The surface this binder covers is mostly helical, with hydrophobic side chains lying among charged ones and a tryptophan contributed by a nearby strand. It belongs to a RelE/ParE family toxin from a type II toxin-antitoxin system of Bacillales. The binder is an antibody Fv, whose residues are labelled heavy or light and numbered sequentially along each chain. All structures and effects on binding described here come from computational prediction, and none is measured.

Target sequence: MVKIKWSLPAVKDLEEKCTYIAQDSNEYARMFAQRIIETIESVAVFPLSGRVAPEMKNETIGEKIYSNYRIIYQINNENIEIVRIIHNARELSKLDQ

Starting design: VH: EVQLVESGGGLVQPGGSLRLSCATSGYTFSISDIHWVRQAPGKGLEWVASILVLIGLTNYNQRFKGRFTISLDKSKRTAYLQMNSLRAEDTAVYYCASFLSRYNDYWGQGTLVTVSS VL: DIQMTQSPSSLSASVGDRVTITCRASQSVSGGGGTYLHWYQQKPGKAPKVLISYASRLQSGVPSRFSGSGSGTDFTLTISSLQPEDFATYYCQHSYSVPPTFGQGTKVEIK

Predicted complex (target, then binder):
């Protein structure tokens, strides 16, 4: 099992989504956070279980889908870094701005 | 790595107050789901309260209705359990735990609270 | 609240025995894409340690003689060949809803 490292943008992405959901339901916000983290930890167990992010075409940048969200991660020798958590329809290249 | 260290336990009179601290280390504090769990001498585990650090979302065991409050100091990466109106039955070891998920859990060593005259 | 009831409350067994502990939830803890039942081991004077998550996922570093099974309301922790270091109290806990309650515990003693 490889170590998970969270980038500051990924933490902020999760915070923003949970805050938005909490406007309607605190319970759903907690559940959403837990499910995202669980999905990410499955990558730590099976690092190749995700797929290469299509728009990046880089075998060290993978993605895992949860609901309508893409969890974008970088595979490194000693860890997996969570880069972003973005809506499924959103292209990764637009987030580099 | 994440480490949790509880402090603030000790002997307190019935009706008194005590604040427990759960100091964490590492940069994962912001995604932590921090829980307080207690264990009375010779008894089982009892969930007390939790806070989802990311958005400050709290939940409480209704058995302690209004007497216990969980809070944070993000700058110190520390969670607190404020316990008021303490009773003899609140005597227990109090653990803090961080559940990043149920795949990995981190527990402190526990701090003993004794409520006695 | 979901009540978690363990059976037995205590047991004595010999090294090499197969040990089975059951946990029953008053409501299903399966749903929403998973089974939210976890097993903990606690040795005297120590914090609990997770052994099994999500009913059947063995935690890293936990011996393969430990296994978990079940879904819905009925769950089992099995130790296939009891070892002296397995002397401990075992707890189930659900994380399906708030409050995430624990079972009352099962104390395992080695004869």
């Amino acid at each position: 099992m490889v170590k998970i490292k969270w980038s500051l943008p990924a933490v902020k992405d999760l915070e923003e989504k949970c805050t938005y959901i909490a406007q309607d339901s605190n319970e759903y916000a907690r559940m959403f956070a837990q499910r995202i983290i669980e999905t990410i930890e499955s990558v730590a167990v099976f690092p190749l279980s995700g797929r290469v992010a299509p728009e990046m075409k880089n075998e060290t940048i993978g993605e895992k889908i949860y609901s309508n969200y893409r969890i974008i991660y970088q595979i490194n020798n000693e860890n997996i870094e969570i880069v972003r958590i973005i809506h499924n329809a959103r292209e990764l290249s637009k987030l580099d701005q | 790595e994440v480490q949790l260290v509880e402090s603030g336990g000790g002997l307190v009179q019935p009706g008194g107050s005590l604040r427990l601290s759960c100091a964490t280390s590492g940069y994962t504090f912001s995604i932590s789901d921090i829980h307080w769990v207690r264990q009375a001498p010779g008894k089982g585990l009892e969930w007390v309260a939790s806070i989802l650090v990311l958005i400050g979302l709290t939940n409480y065991n209704q058995r302690f209705k209004g007497r216990f409050t969980i809070s944070l100091d993000k700058s110190k990466r520390t969670a607190y359990l404020q316990m008021n109106s303490l009773r003899a039955e609140d005597t227990a070891v109090y653990y803090c735990a961080s559940f990043l998920s149920r795949y990995n859990d981190y527990w402190g060593q526990g701090t003993l609270v004794t409520v006695s005259s | 609240d979901i009540q978690m009831t363990q059976s037995p409350s205590s047991l004595s067994a010999s090294v090499g025995d197969r040990v089975t502990i059951t946990c029953r939830a008053s409501q299903s803890v399966s749903g929403g894409g998973g089974t939210y039942l976890h097993w903990y081991q606690q040795k005297p004077g120590k914090a609990p340690k997770v052994l099994i998550s999500y009913a059947s996922r063995l935690q890293s570093g936990v011996p393969s003689r430990f296994s978990g099974s079940g879904s819905g309301t009925d769950f089992t922790l099995t130790i296939s060949s009891l070892q002296p270091e397995d002397f401990a109290t075992y707890y189930c806990q659900h994380s399906y809803s708030v409050p995430p309650t624990f079972g009352q515990g099962t104390k395992v003693e080695i004869k």

## Heavy Leu52Ile

Does it matter if a leucine in CDR-H2 becomes its isomer, as in heavy Leu52Ile? The predicted effect is strongly negative. Leucine rests against target Arg30 and Ala33, whereas the variant cannot be placed on the target with confidence. Isoleucine branches closer to the backbone, so shape may matter here beyond hydrophobicity.

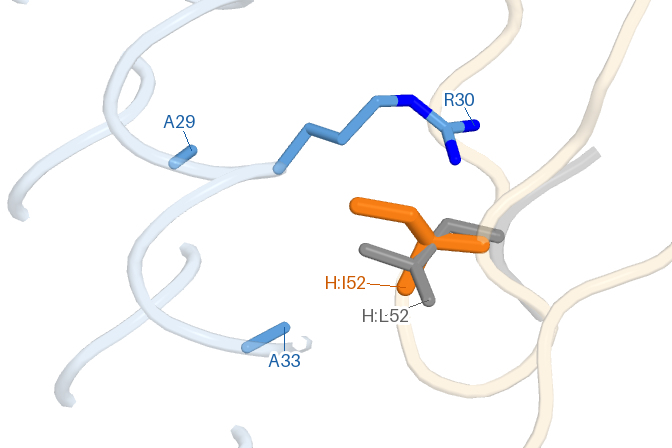
Heavy Leu52Ile is shown with the old side chain in gray, the new one in orange, and target Ala29, Arg30 and Ala33 in blue. Only one of the repeated predictions is pictured each time, with dashes for its possible hydrogen bonds; the text follows the consensus of the predictions, so the two can differ.

## Heavy Leu52Gly

What if heavy Leu52Gly removes that side chain altogether? Again the predicted effect is strongly negative, with no reliable pose. Glycine has nothing to lay against target Arg30 and Ala33, and it may also loosen the loop.

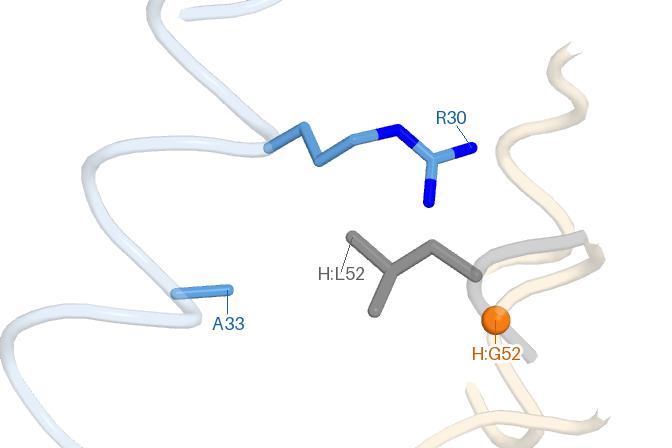
Heavy Leu52Gly is overlaid on the earlier pose beside target Arg30 and Ala33.

## Heavy Leu57His and Leu100His

How do two histidines fare, heavy Leu57His in CDR-H2 and heavy Leu100His in CDR-H3? Together they have a strongly negative predicted effect. Heavy Leu57 lies against target Asn26 and Arg30, with a backbone hydrogen bond to the latter, while heavy Leu100 only grazes target Ile37 and Glu41. The new pose is uncertain, and this variant alone cannot separate the mutations.

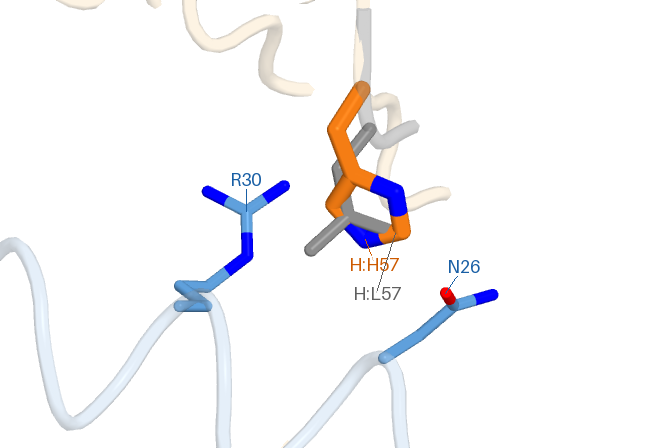
Heavy Leu57His is superimposed on the earlier pose near target Asn26 and Arg30.

## Heavy Leu100His

What does heavy Leu100His do alone? Its predicted effect is neutral, so the starting design remains the best design so far. Histidine sits more firmly on target Ile37 than leucine does, and light Gly33 gains a backbone hydrogen bond to target Arg35. The previous loss therefore probably traces to heavy Leu57His, alone or in combination.

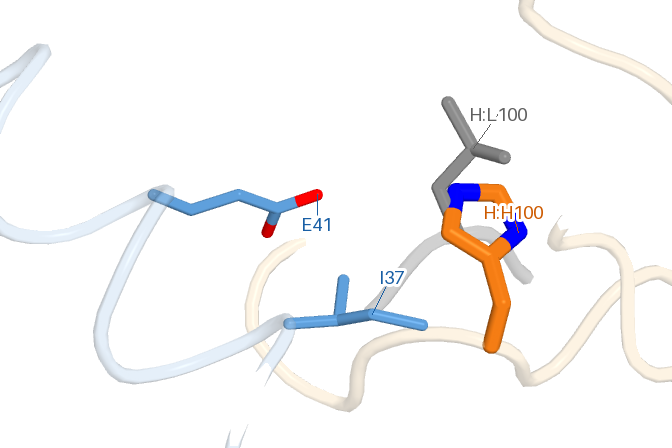
Heavy Leu100His appears with target Ile37 and Glu41.

## Heavy Ile31Leu

In CDR-H1, what follows from heavy Ile31Leu? The predicted effect is negative. Leucine keeps isoleucine's contact with target Trp6 and adds target Ile37, while light Tyr36 picks up target Met31. These added contacts do not explain the decline.

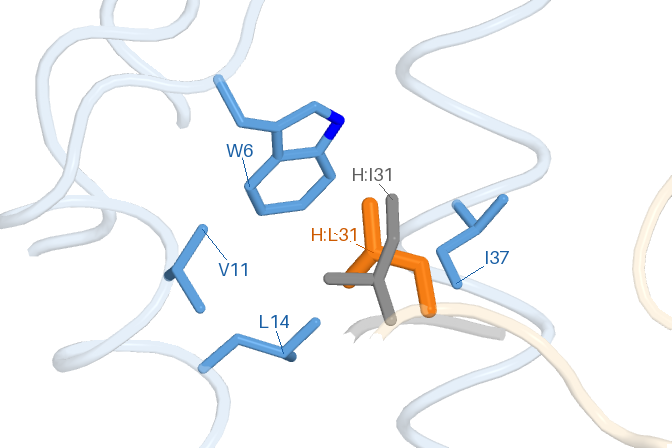
Heavy Ile31Leu is drawn among target Trp6, Val11, Leu14 and Ile37.

## Heavy Ile31Val

And a shorter side chain there, heavy Ile31Val? The predicted effect is positive, and this variant becomes the best design so far. Where isoleucine meets target Trp6, valine also meets Val11 and Ile37. Heavy Leu100 settles onto target Gln34 and Ile37, although target Arg30 loses its packing with heavy Leu52 and its backbone hydrogen bond with heavy Leu57. The smaller residue may let the loop sit more snugly on this hydrophobic patch.

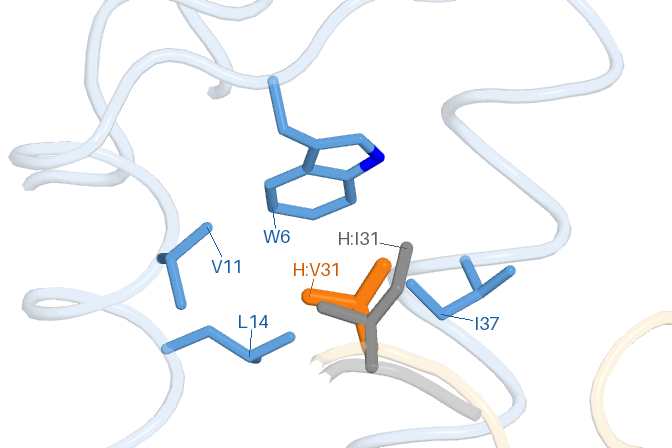
Heavy Ile31Val is shown with target Trp6, Val11, Leu14 and Ile37.

## Heavy Val31Ile and Leu100Val

What happens when heavy Val31Ile restores isoleucine alongside heavy Leu100Val? The pair's predicted effect is negative. Heavy position 31 loses target Val11, and position 100 now only brushes target Gln34 and Ile37. Heavy Leu52 trades target Ala33 for Arg30, and heavy Asn104 gains a hydrogen bond to target Glu41. Undoing the earlier gain could account for the result, leaving the role of Leu100Val unclear.

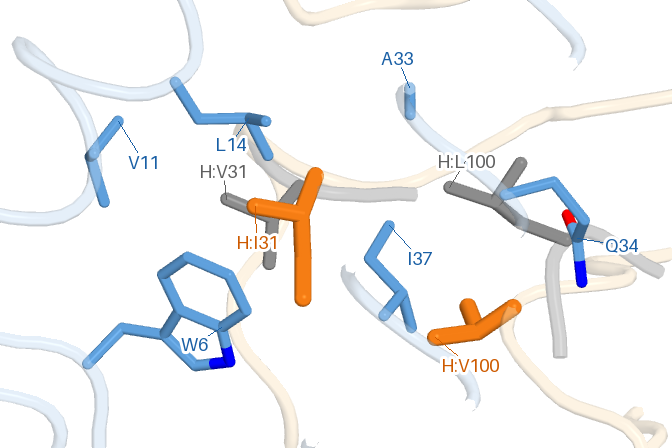
Heavy Val31Ile and Leu100Val appear with target residues including Trp6, Val11, Gln34 and Ile37.

## Light Val98Pro

How does CDR-L3 respond to light Val98Pro? The mutation has a positive predicted effect and joins heavy Ile31Val in the best design so far. Valine hardly reaches target Glu27, but proline nestles against Glu27, Arg30 and Met31. Target Arg30 also recovers its packing with heavy Leu52 and its backbone hydrogen bond with heavy Leu57, and gains a hydrogen bond from heavy Asn59. Proline's ring may hold the loop in a shape that complements the helix.

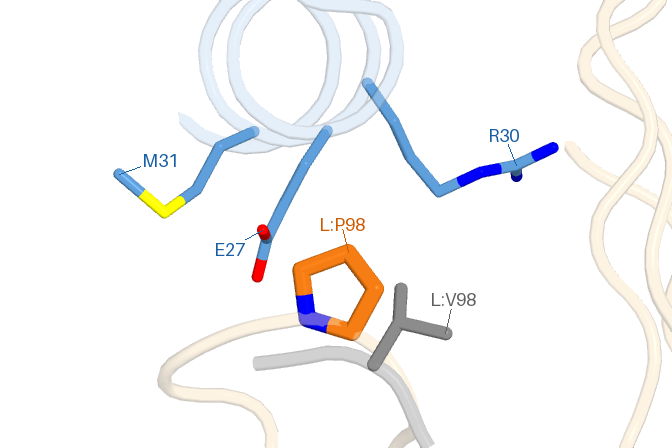
Light Val98Pro is shown by target Glu27, Arg30 and Met31, with the old binder laid onto the new pose.

## Heavy Asp33Asn and light Tyr96Leu

What comes of pairing heavy Asp33Asn in CDR-H1 with light Tyr96Leu in CDR-L3? The predicted effect is large and negative. Aspartate forms a salt bridge with target Arg30, while uncharged asparagine finds no lasting contact. Light position 96 gives up a backbone hydrogen bond to target Arg35 and merely skims Met31 and Arg35. Losing the charge pair is a plausible cause, but either mutation could contribute.

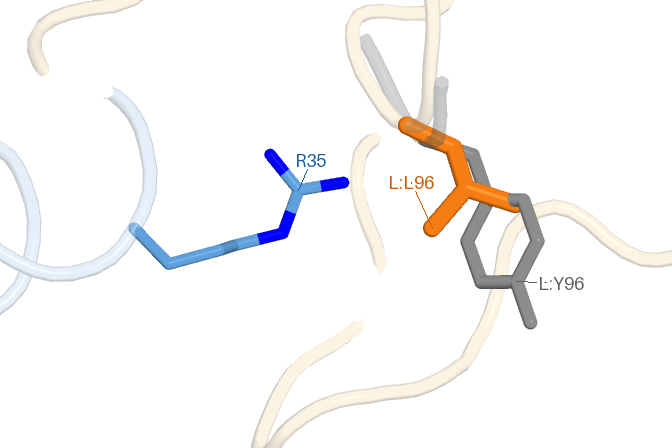
Light Tyr96Leu is drawn beside target Arg35.

## Light Arg57Ile and Ser95Asn

What about light Arg57Ile in CDR-L2 with light Ser95Asn in CDR-L3? Here the predicted effect is negative. Light position 57 loses a faint contact with target Val45, while position 95 keeps its backbone hydrogen bond to target Gln34. The cost may be indirect, since heavy Asn59 loses its hydrogen bond to target Arg30 and heavy Ser101 its packing against target Glu38.

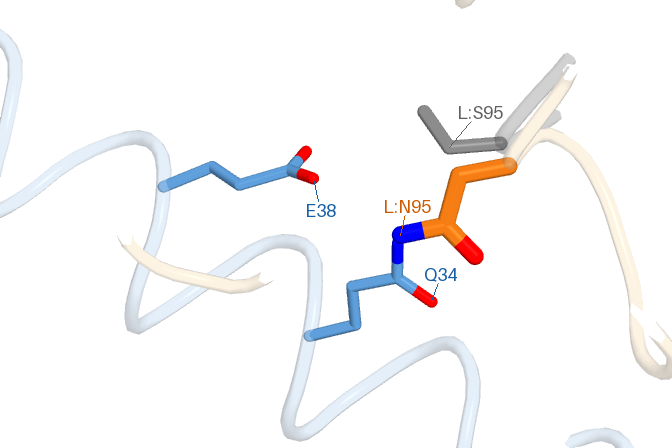
Light Ser95Asn appears with target Gln34 and Glu38.

## Heavy Ser101Arg

What does a positive charge in CDR-H3, heavy Ser101Arg, bring? It brings a negative predicted effect. Serine lies against target Glu38 and hydrogen bonds to Glu41, whereas arginine scarcely touches Glu41 and forms no salt bridge. Heavy Val31 also loses target Val11. Although the charge suits these acidic neighbours, the side chain is probably too large for the site.

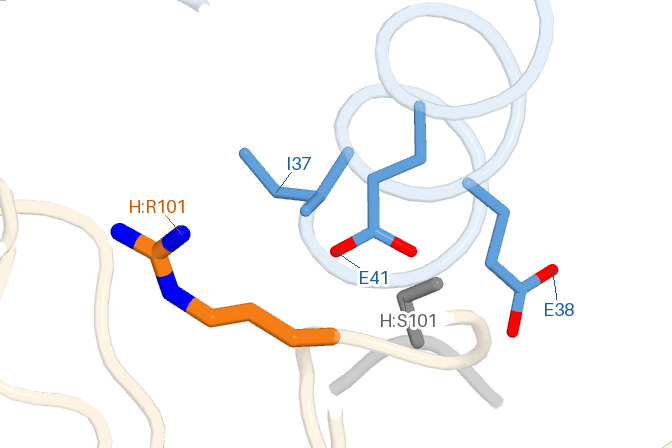
Heavy Ser101Arg is shown near target Ile37, Glu38 and Glu41.

## Heavy Val31Phe and Leu57Ser

What if heavy Val31Phe enlarges one side chain while heavy Leu57Ser shrinks another? The predicted effect is strongly negative. Phenylalanine retains valine's contacts with target Trp6 and Val11. Serine keeps the backbone hydrogen bond to target Arg30 but loses leucine's packing against Asn26. Both crowding at heavy position 31 and the loss of heavy Leu57 would fit the earlier variants.

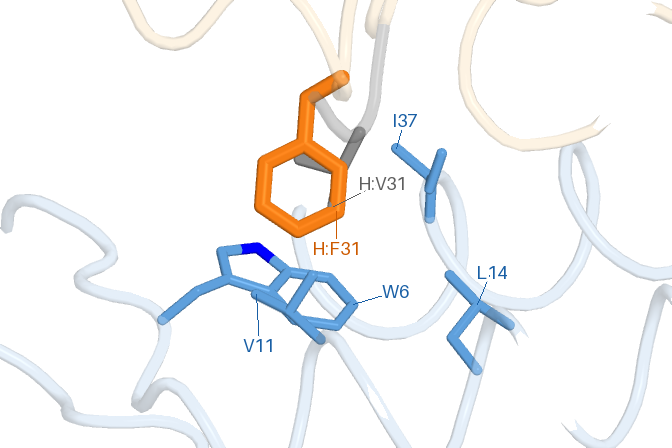
Heavy Val31Phe is drawn among target Trp6, Val11, Leu14 and Ile37.

## Heavy Ser101Leu and Tyr103Val

How does CDR-H3 take two aliphatic residues, heavy Ser101Leu and Tyr103Val? Their joint predicted effect is strongly negative. Leucine loses serine's hydrogen bond to target Glu41 and only grazes Ile37 and Glu41. Tyrosine spans target Glu38, Glu41, Ser42 and Val45, while valine reaches Met1 and Glu41. The pair probably covers this largely polar stretch less well.

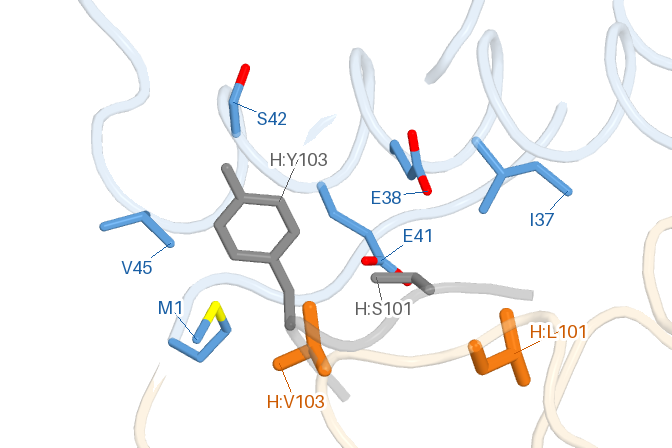
Heavy Ser101Leu and Tyr103Val appear with target Met1, Ile37, Glu38, Glu41, Ser42 and Val45.

## Heavy Leu52Asp and light Ser95Asp

What do two aspartates do, heavy Leu52Asp and light Ser95Asp? A large negative effect is predicted. Beforehand, heavy Leu52 rests on target Arg30 and Ala33, and light Ser95 has a backbone hydrogen bond to target Gln34. Afterwards, no dependable pose emerges. Burying either charge could be costly, and the other variants at heavy position 52 suggest that losing leucine may be enough.

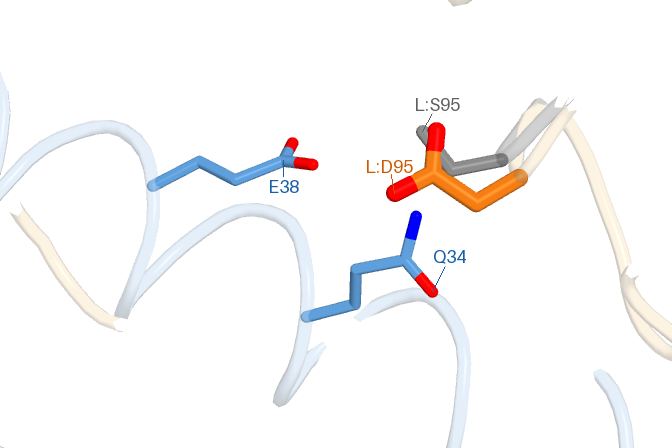
Light Ser95Asp is overlaid on the earlier pose beside target Gln34 and Glu38.

## Heavy Ile51Asp

What is the result of heavy Ile51Asp in CDR-H2? The predicted effect is strongly negative. Isoleucine makes only glancing contact with target Arg30, and aspartate makes none that persists. Yet the pose shifts, light Ser95 loses its bond to target Gln34, and light Pro98 leaves target Glu27. Isoleucine may support the loop from within, a role that suits a charged residue poorly.

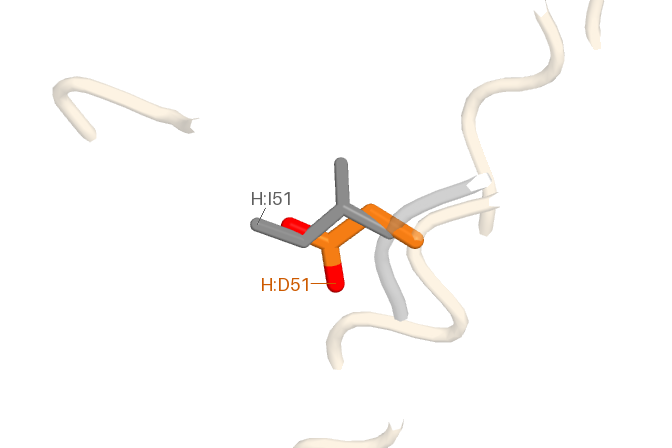
Heavy Ile51Asp is shown with the old binder laid onto the new pose and no target residue near enough to draw.

## Heavy Gly56Ser and light Tyr36Arg

How does heavy Gly56Ser in CDR-H2 combine with light Tyr36Arg in CDR-L1? The predicted effect is positive, and both mutations enter the best design so far. Heavy position 56 has no stable target contact either way. Light Tyr36 lies against target Arg35 and Glu38, and arginine keeps the Arg35 contact, despite their like charges, while forming a salt bridge with Glu38. Heavy Ser101 and Asn104 add packing against target Ile37 and Glu41, respectively. The salt bridge is a plausible explanation, but neither mutation is tested alone.

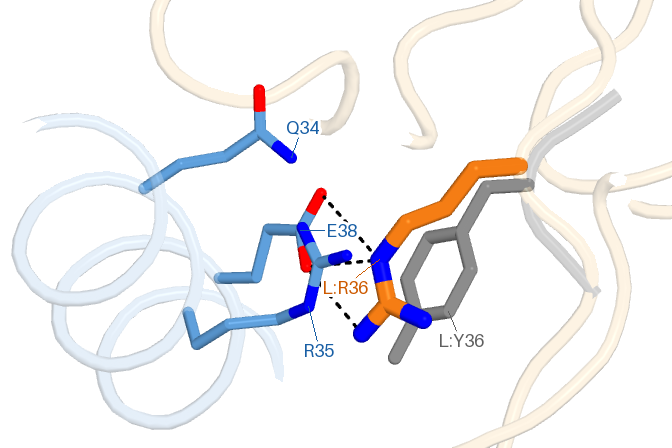
Light Tyr36Arg is drawn with target Gln34, Arg35 and Glu38.

## Heavy Ser50Thr and Ser101Gly

What changes with heavy Ser50Thr in CDR-H2 and heavy Ser101Gly in CDR-H3? The predicted effect is about neutral, and neither is kept. Threonine just reaches target Arg30, where serine has no regular contact. Glycine loosens the packing against target Ile37 and Glu38 and loses the hydrogen bond to Glu41, but heavy Tyr103 gains a backbone hydrogen bond to that glutamate. Small size may thus matter more at heavy position 101 than the hydroxyl does.

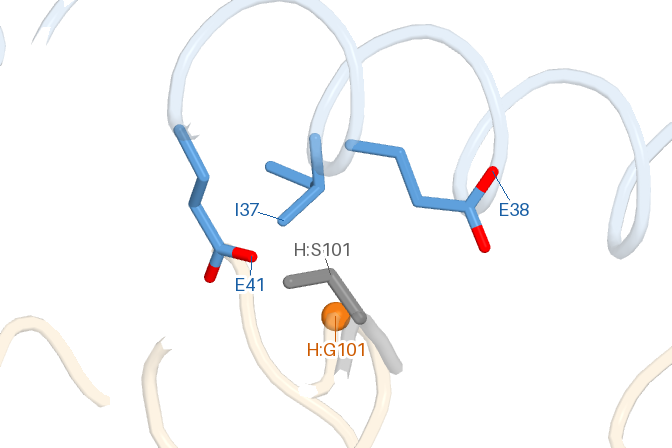
Heavy Ser101Gly appears beside target Ile37, Glu38 and Glu41.

## The resulting design

The best design overall carries heavy Ile31Val and Gly56Ser with light Tyr36Arg and Val98Pro. Relative to the start, their predicted effect is strongly positive, and the interface is modelled with confidence.

Final design: VH: EVQLVESGGGLVQPGGSLRLSCATSGYTFSVSDIHWVRQAPGKGLEWVASILVLISLTNYNQRFKGRFTISLDKSKRTAYLQMNSLRAEDTAVYYCASFLSRYNDYWGQGTLVTVSS VL: DIQMTQSPSSLSASVGDRVTITCRASQSVSGGGGTRLHWYQQKPGKAPKVLISYASRLQSGVPSRFSGSGSGTDFTLTISSLQPEDFATYYCQHSYSPPPTFGQGTKVEIK

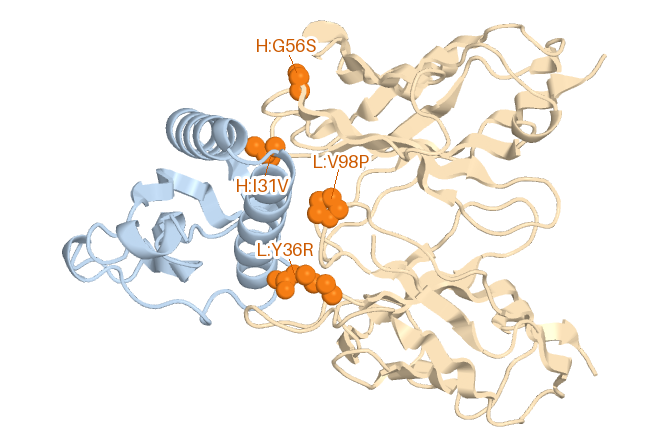
The whole final complex shows the target in pale blue, the binder in pale orange, and side chains that differ from the start as orange spheres.

## What this target wants

The predictions favor closely fitted nonpolar side chains: valine at heavy position 31 against target Trp6 and Val11, leucines at heavy positions 52 and 57 against target Ala33 and Asn26, and proline at light position 98 against target Glu27, Arg30 and Met31. Heavy position 100, beside target Ile37, accepts leucine or histidine. Heavy Leu54 and Ile55 cover target Leu14, Glu15 and Cys18, and light Tyr54 hydrogen bonds to target Glu38, though no variant tests these residues.

Around target Glu38 and Glu41, the predictions favor a small residue at heavy position 101. Paired mutations also point, less certainly, to tyrosine at heavy position 103 and arginine at light position 36, and to keeping heavy Asp33 and light Ser95 and Tyr96 near target Arg30, Gln34 and Arg35.

The predictions argue against replacing heavy Leu52, adding bulk at heavy positions 31 or 101, and putting an acid in place of heavy Ile51, even though that residue hardly meets the target.